# A nanobody on the strands and helices of a GIY-YIG protein

The surface this nanobody covers is built around a β-strand that mixes hydrophobic and charged side chains, with helices and loops on its flanks. It belongs to the target, a GIY-YIG nuclease family protein from Bacteroidota. All structures and binding outcomes described here are computational estimates, and none has been measured.

Target sequence: MYFAYVIQCINFPDYFYKGHCENLEVRLKQHNSLKTKSNKHYAPFRIVYFEPFDTRDQAILKEKYWKTGAGRRYLQKILITVP

Starting nanobody: DVQLVESGGGLVHPGGSLRLSCAASGRTDSIQMSGWFRQAPGKDREFVAAIMTINGNTYYADSVQGRFTISRDNDKNSVYLQMNSLKPEDTAVYYCAAIALPYSRDVTEIIRYWGRGTQVTVSS

This is the structural model for those sequences.
Amino acid sequence: MYFAYVIQCINFPDYFYKGHCENLEVRLKQHNSLKTKSNKHYAPFRIVYFEPFDTRDQAILKEKYWKTGAGRRYLQKILITVP
Amino acid sequence: DVQLVESGGGLVHPGGSLRLSCAASGRTDSIQMSGWFRQAPGKDREFVAAIMTINGNTYYADSVQGRFTISRDNDKNSVYLQMNSLKPEDTAVYYCAAIALPYSRDVTEIIRYWGRGTQVTVSS
Repeated sequence: MYFAYVIQCINFPDYFYKGHCENLEVRLKQHNSLKTKSNKHYAPFRIVYFEPFDTRDQAILKEKYWKTGAGRRYLQKILITVP
Repeated sequence: DVQLVESGGGLVHPGGSLRLSCAASGRTDSIQMSGWFRQAPGKDREFVAAIMTINGNTYYADSVQGRFTISRDNDKNSVYLQMNSLKPEDTAVYYCAAIALPYSRDVTEIIRYWGRGTQVTVSS
């Protein structure tokens, strides 16, 4: 099973990162261990959204969609409604 | 602090139907995904179906697409798996699962919960 996910910077709550993985816990730990070069300045992170997929390619396609303007607007709507 | 209890397993002939239920209790307000996995003897546990809490979107493994339907009853904190057109290869222990995300901005973890499983046997 694969996941597409969105993480939010705890200290800079307007900063979000989108990715895919096989294991949400392992991937979040990697982001929070300062090993990810592109966003290490923004740790710590929390997961705010994810979707499951049967294949890696499906998860990659969803991640690509979330990185578009339409996908970003979809995520903004979803994240406003999450308690 | 979430407990998941499956029911509805049993023995059916090929082509038959079963409906599995999963009742969730405890602190269920943080559950973001509920779903079903299965494990046949001598095989790895595999994904079957999932439903997202926020929007009700459903996801299926290719092997069950069109035959199985996952649904959720918010009032009863229950998730169901309607299994139609059952085949011998659907024989497995079926596990209810949930993924919870803590709401607090100070928490950097996720929590997975598993039920004990219910046996489904498809045999002539």

Numbering runs sequentially along each chain and follows no antibody scheme. Every swap is made in the binder, and each mutant is built on and compared with the template, the best design so far.

## Around the central strand

Binder N55, in CDR2, hydrogen-bonds to target Y49 and Y74. What N55T produces is essentially unaltered predicted binding, so the template stays. Threonine gives up the hydrogen bonds and rests against target I78, while binder M52 leaves target F50. The new nonpolar contact may offset these losses.

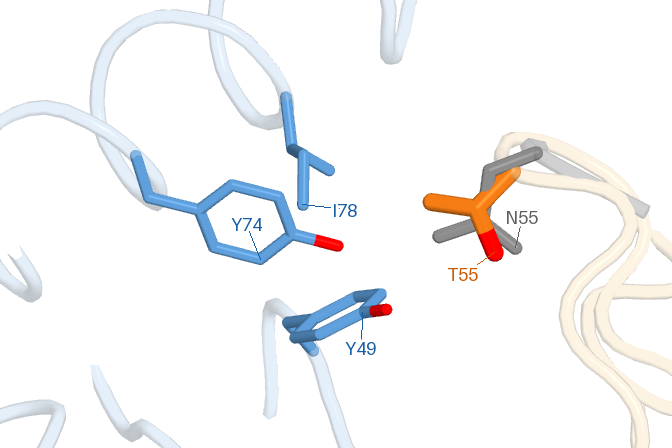
N55T is shown with target Y49, Y74 and I78, with the old side chain in gray, the new one in orange and target residues in blue. Dashes in these pictures mark polar contacts in a single prediction; the text follows the consensus of the predictions, so the two can differ.

M33F replaces a CDR1 methionine that lies against target F50 and P52. When introduced into this binder, it has no clear effect on predicted binding and is not kept. Phenylalanine holds the same partners, and binder M52 now reaches target P52. This hydrophobic patch appears to accept a ring as readily as a flexible chain.

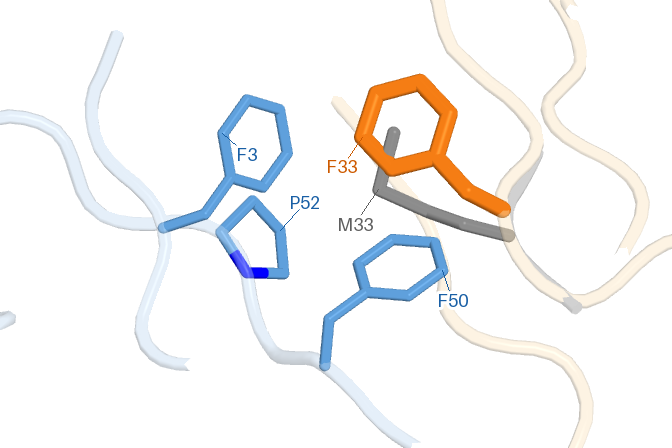
M33F is shown with target F3, F50 and P52.

Next comes I110L, at a CDR3 isoleucine that contacts target L24 and E25 on a helix and I47 on the strand. Predicted binding is diminished by it. The mutant cannot be placed reliably on the target, so its contacts are unknown. Because the two side chains are isomers, the position of the branch probably matters.

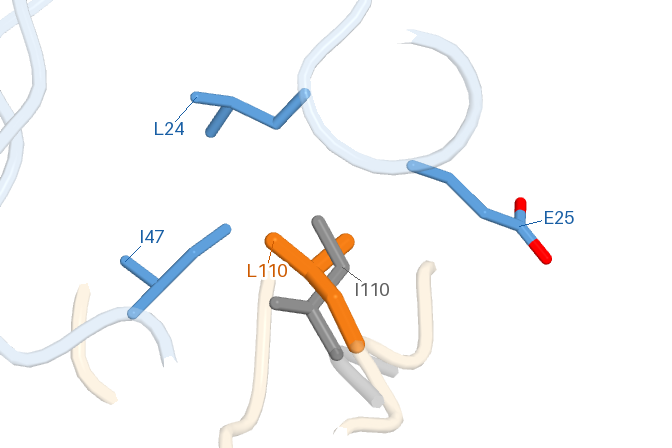
I110L is shown with target L24, E25 and I47.

## The two ends of the strand

Binder Y59, in CDR2, lies across target E51, P52 and F53 and hydrogen-bonds to E51. Carrying Y59G, the binder is impaired in predicted binding relative to the template. No dependable model of the complex emerges. Glycine removes the whole side chain, which plausibly costs packing and loosens the backbone.

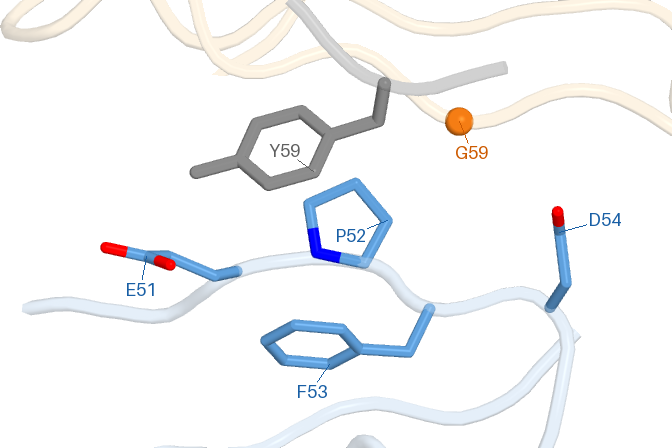
Y59G is shown with target E51, P52, F53 and D54.

R105S/R112K changes two CDR3 arginines. Binder R105 hydrogen-bonds to the backbone of target I10 but sits near the like charge of target R46, and binder R112 forms a salt bridge with target E25. What the pair produces is much the same computed binding, and it is set aside. The serine lies against target R46, while the lysine loses the bridge and only grazes target N23. Relief of repulsion may balance the lost polar contacts.

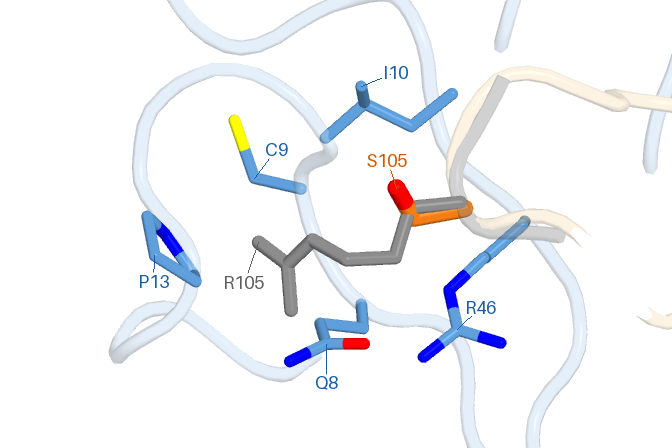
R105S is shown with target Q8, C9, I10, P13 and R46.

Y59H returns to the tyrosine covering target E51, P52 and F53. Introduced into this binder, it improves predicted binding and becomes part of the template. Histidine keeps that packing and hydrogen-bonds to the backbone of target P52. Target E51 also gains packing from binder M52 and a hydrogen bond from binder N57. The smaller polar ring seems to let CDR2 settle closer while preserving the surface that glycine lacks.

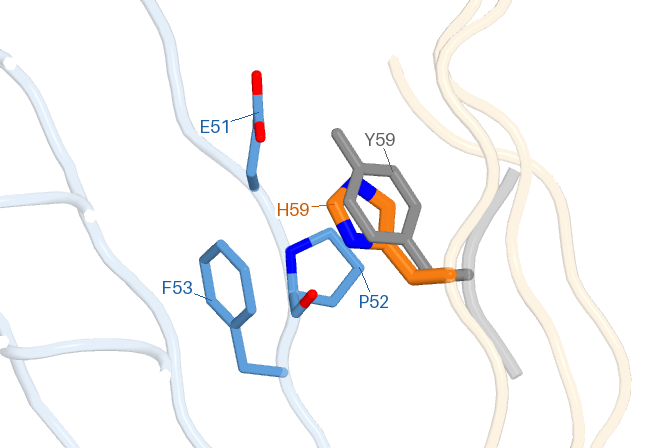
Y59H is shown with target E51, P52 and F53.

Here H59Y/R105S is examined, replacing that histidine along with the arginine bonded to the backbone of target I10. Modelled binding is diminished. The tyrosine hydrogen-bonds to target E51, but binder M52 and N57 lose their hold on that glutamate, and the serine finds no lasting partner. The earlier single swap suggests that restoring tyrosine is enough to explain the decline, though R105S may contribute.

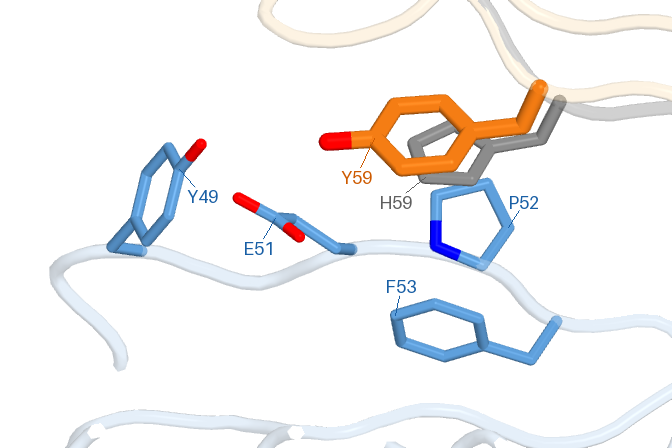
H59Y is shown with target Y49, E51, P52 and F53.

## CDR3 and the patch around target I47 and F50

Binder P102, in CDR3, has no persistent contact with the target. Carrying P102Y, the binder is improved in predicted binding, and the template now holds Y59H/P102Y. The tyrosine has no steady partner either, but nearby contacts change: binder Y103 leaves target P83 and hydrogen-bonds to the backbone of target I47, and binder D106 meets target P44. Removing proline's backbone constraint may allow a better-fitting loop.

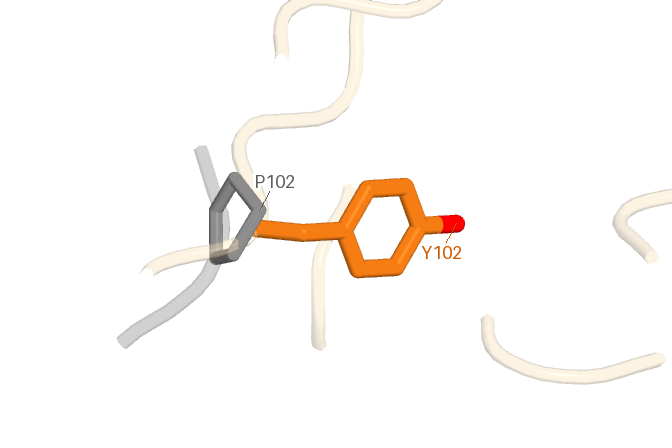
P102Y is shown, with no target residue close enough to be drawn.

M33I revisits the methionine resting on target F50 and P52. What it produces is far weaker predicted binding, with no reliable bound arrangement to inspect. Since phenylalanine is tolerated here, hydrophobicity alone seems insufficient. Isoleucine branches at the β-carbon, so it may crowd the backbone or fall short of the patch.

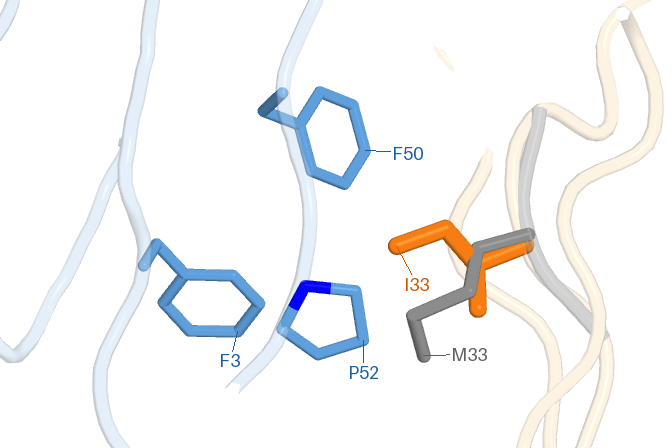
M33I is shown with target F3, F50 and P52.

Binder L101, in CDR3, nestles against target I47 and F50. When introduced into the template, L101F impairs predicted binding. The ring keeps both partners, and binder D62 gains a hydrogen bond to target Q58. However, binder M52 and N57 lose target E51, and binder I54 loses target I78. The extra bulk may tilt the nanobody at the expense of CDR2.

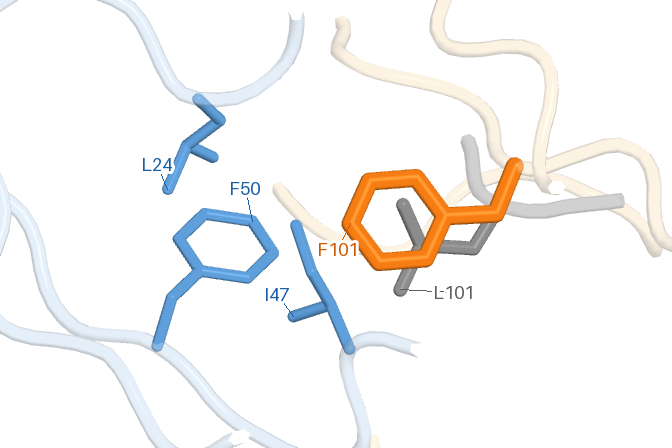
L101F is shown with target L24, I47 and F50.

## CDR3 beside target L28

In the present template, binder R105 only brushes target I10, and binder T108 sits against target L28. Here R105I/T108F is examined, and computed binding is reduced by it. The isoleucine makes no stable contact, the phenylalanine stays on L28, and binder D106 parts from target P44. The added hydrophobic surface finds no new partner and may distort the loop, but neither swap can be singled out.

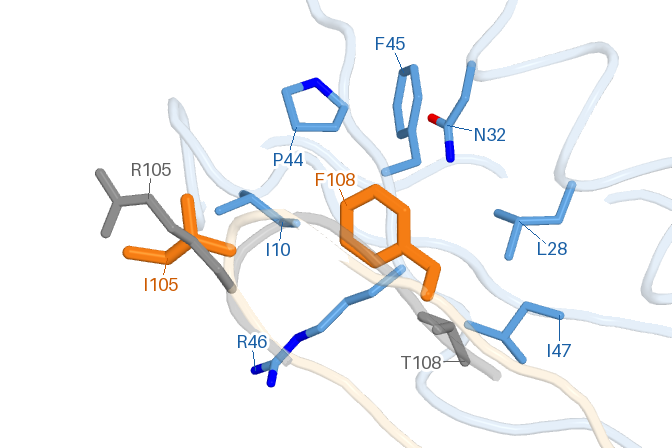
R105I/T108F is shown with target residues including I10, L28, P44 and R46.

L101Q/T108H alters the leucine on target I47 and F50 and the threonine on target L28. Carrying both swaps, the binder is predicted to bind less well than the template. Glutamine stays on I47 and hydrogen-bonds to its backbone but loses F50, and histidine moves from L28 to target I10. Target E51 loses packing from binder M52 and hydrogen bonds from binder N57 and H59. The new contacts apparently cannot repay what the pair gives up.

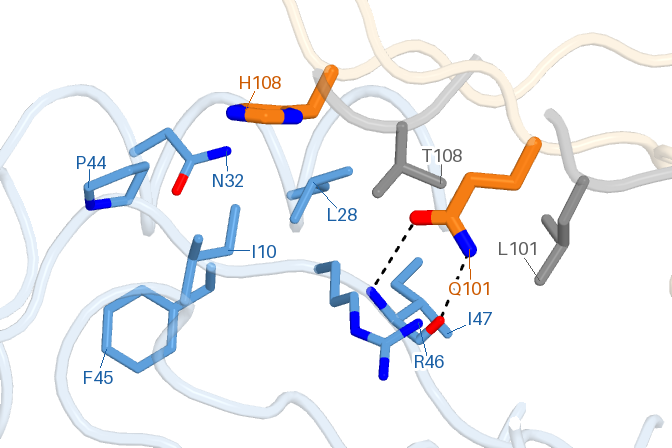
L101Q/T108H is shown with target residues including I10, L28 and I47.

T108A alone shortens the threonine that meets target L28. What it produces is far weaker modelled binding. Alanine scarcely reaches L28, suggesting that threonine fills a small space closely. That change hardly accounts for so large a drop, and threonine may also help shape CDR3.

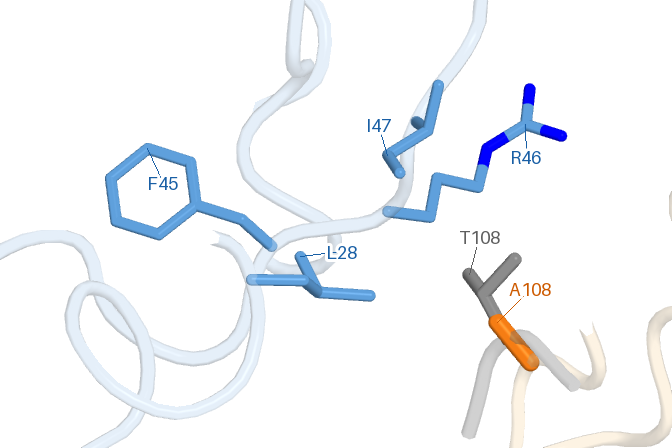
T108A is shown with target L28, F45, R46 and I47.

## The strand and its neighboring helices

N57L/I99L changes a CDR2 asparagine that hydrogen-bonds to target E51 and Y74, and a CDR3 isoleucine that touches target F3 and F50. Introduced together, the swaps severely impair predicted binding. Binder L57 merely skims target Y49, E51 and Y74, and binder L99 keeps only F50. Binder I54 also loses target I78, and binder N55 its bond to Y74. Leucine cannot replace an amide's hydrogen bonds, which may unsettle CDR2, but the lost packing on F3 could matter too.

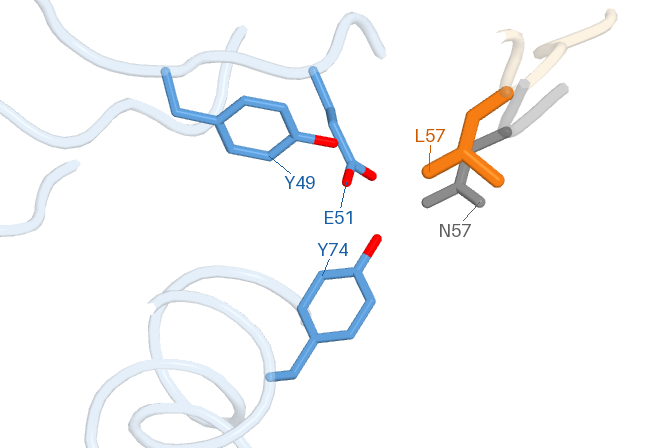
N57L is shown with target Y49, E51 and Y74.

Here I110V is examined, trimming the isoleucine on target L24, E25 and I47. Predicted binding is largely unaffected, and the template is retained. Valine keeps L24 and E25 but loses I47. Elsewhere, binder I54 gains target T81, and binder H59 loses its hydrogen bond to target E51. Set beside the leucine mutant, this suggests that β-branching counts for more here than size.

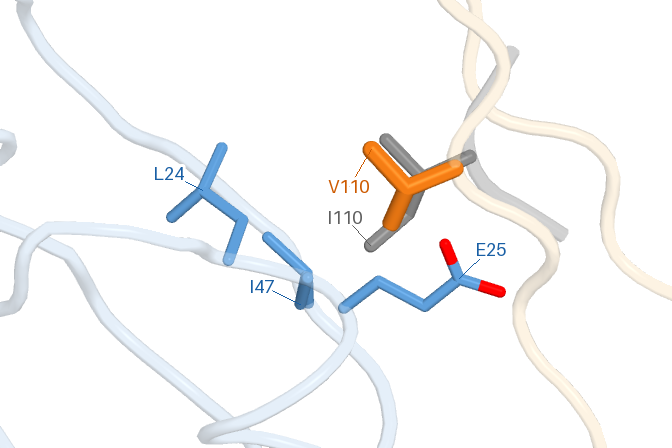
I110V is shown with target L24, E25 and I47.

## The rim of the interface

Binder D29, in CDR1, has no lasting partner on the target. Carrying D29S, the binder is about unchanged in expected binding, and the swap is not adopted. Serine likewise makes no steady contact, consistent with a position outside the binding surface.

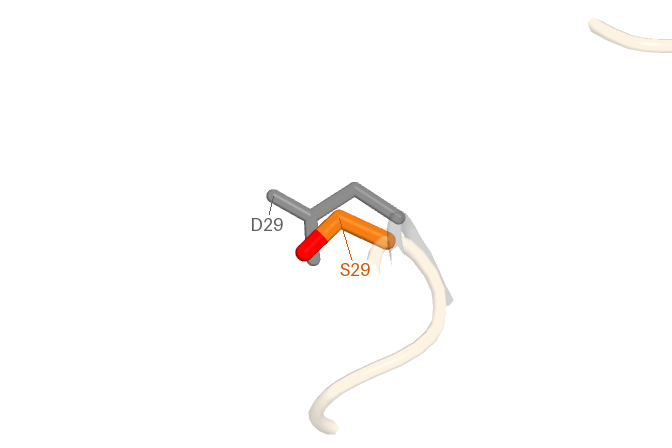
D29S is shown, with no target residue close enough to be drawn.

E109Y/R112E replaces a CDR3 glutamate that has no stable target contact and an arginine that, in this template, only grazes target F3 and E22. What the pair produces is tighter predicted binding, and both swaps join the template. Neither new side chain engages the target steadily, so the contacts do not explain the gain. An effect on loop shape or charge distribution is possible, and neither swap can be credited alone.

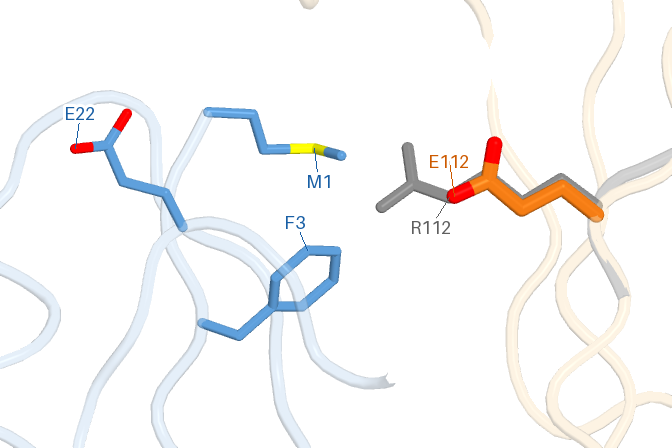
R112E is shown with target M1, F3 and E22.

## The whole interface

The best design carries Y59H/P102Y/E109Y/R112E. It is predicted to bind far better than the starting nanobody, and its interface is modelled with confidence.

Final sequence: DVQLVESGGGLVHPGGSLRLSCAASGRTDSIQMSGWFRQAPGKDREFVAAIMTINGNTHYADSVQGRFTISRDNDKNSVYLQMNSLKPEDTAVYYCAAIALYYSRDVTYIIEYWGRGTQVTVSS

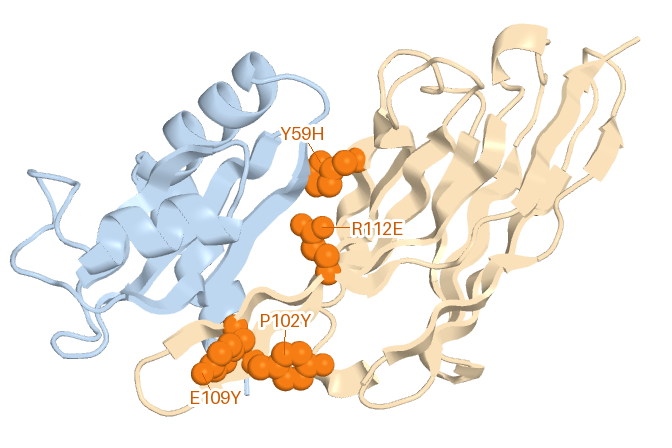
The final complex is shown with the target in pale blue, the binder in pale orange and the side chains that differ from the start as orange spheres.

The predictions favor a binder that covers target I47, F50 and P52 with hydrophobic side chains of particular shapes: methionine or phenylalanine at binder position 33 and leucine at 101, with isoleucine retained at 99. Against the helix bearing target L24 and L28, they favor β-branched residues, namely threonine at binder position 108 and isoleucine or valine at 110.

Around target Y49, E51 and Y74, the favored surface is polar, with histidine at binder position 59 and asparagine retained at 57, while 55 accepts asparagine or threonine. CDR3 residues without steady target contact also count, as tyrosine at 102 and the Y109/E112 pair are both preferred.

The predictions disfavor stripping binder position 59 to glycine or 108 to alanine, and placing isoleucine at 33, phenylalanine at 101 or leucine at 110. Large rings at 108, glutamine at 101, isoleucine at 105 and leucines at 57 and 99 are also suspect, although they appear only in paired swaps.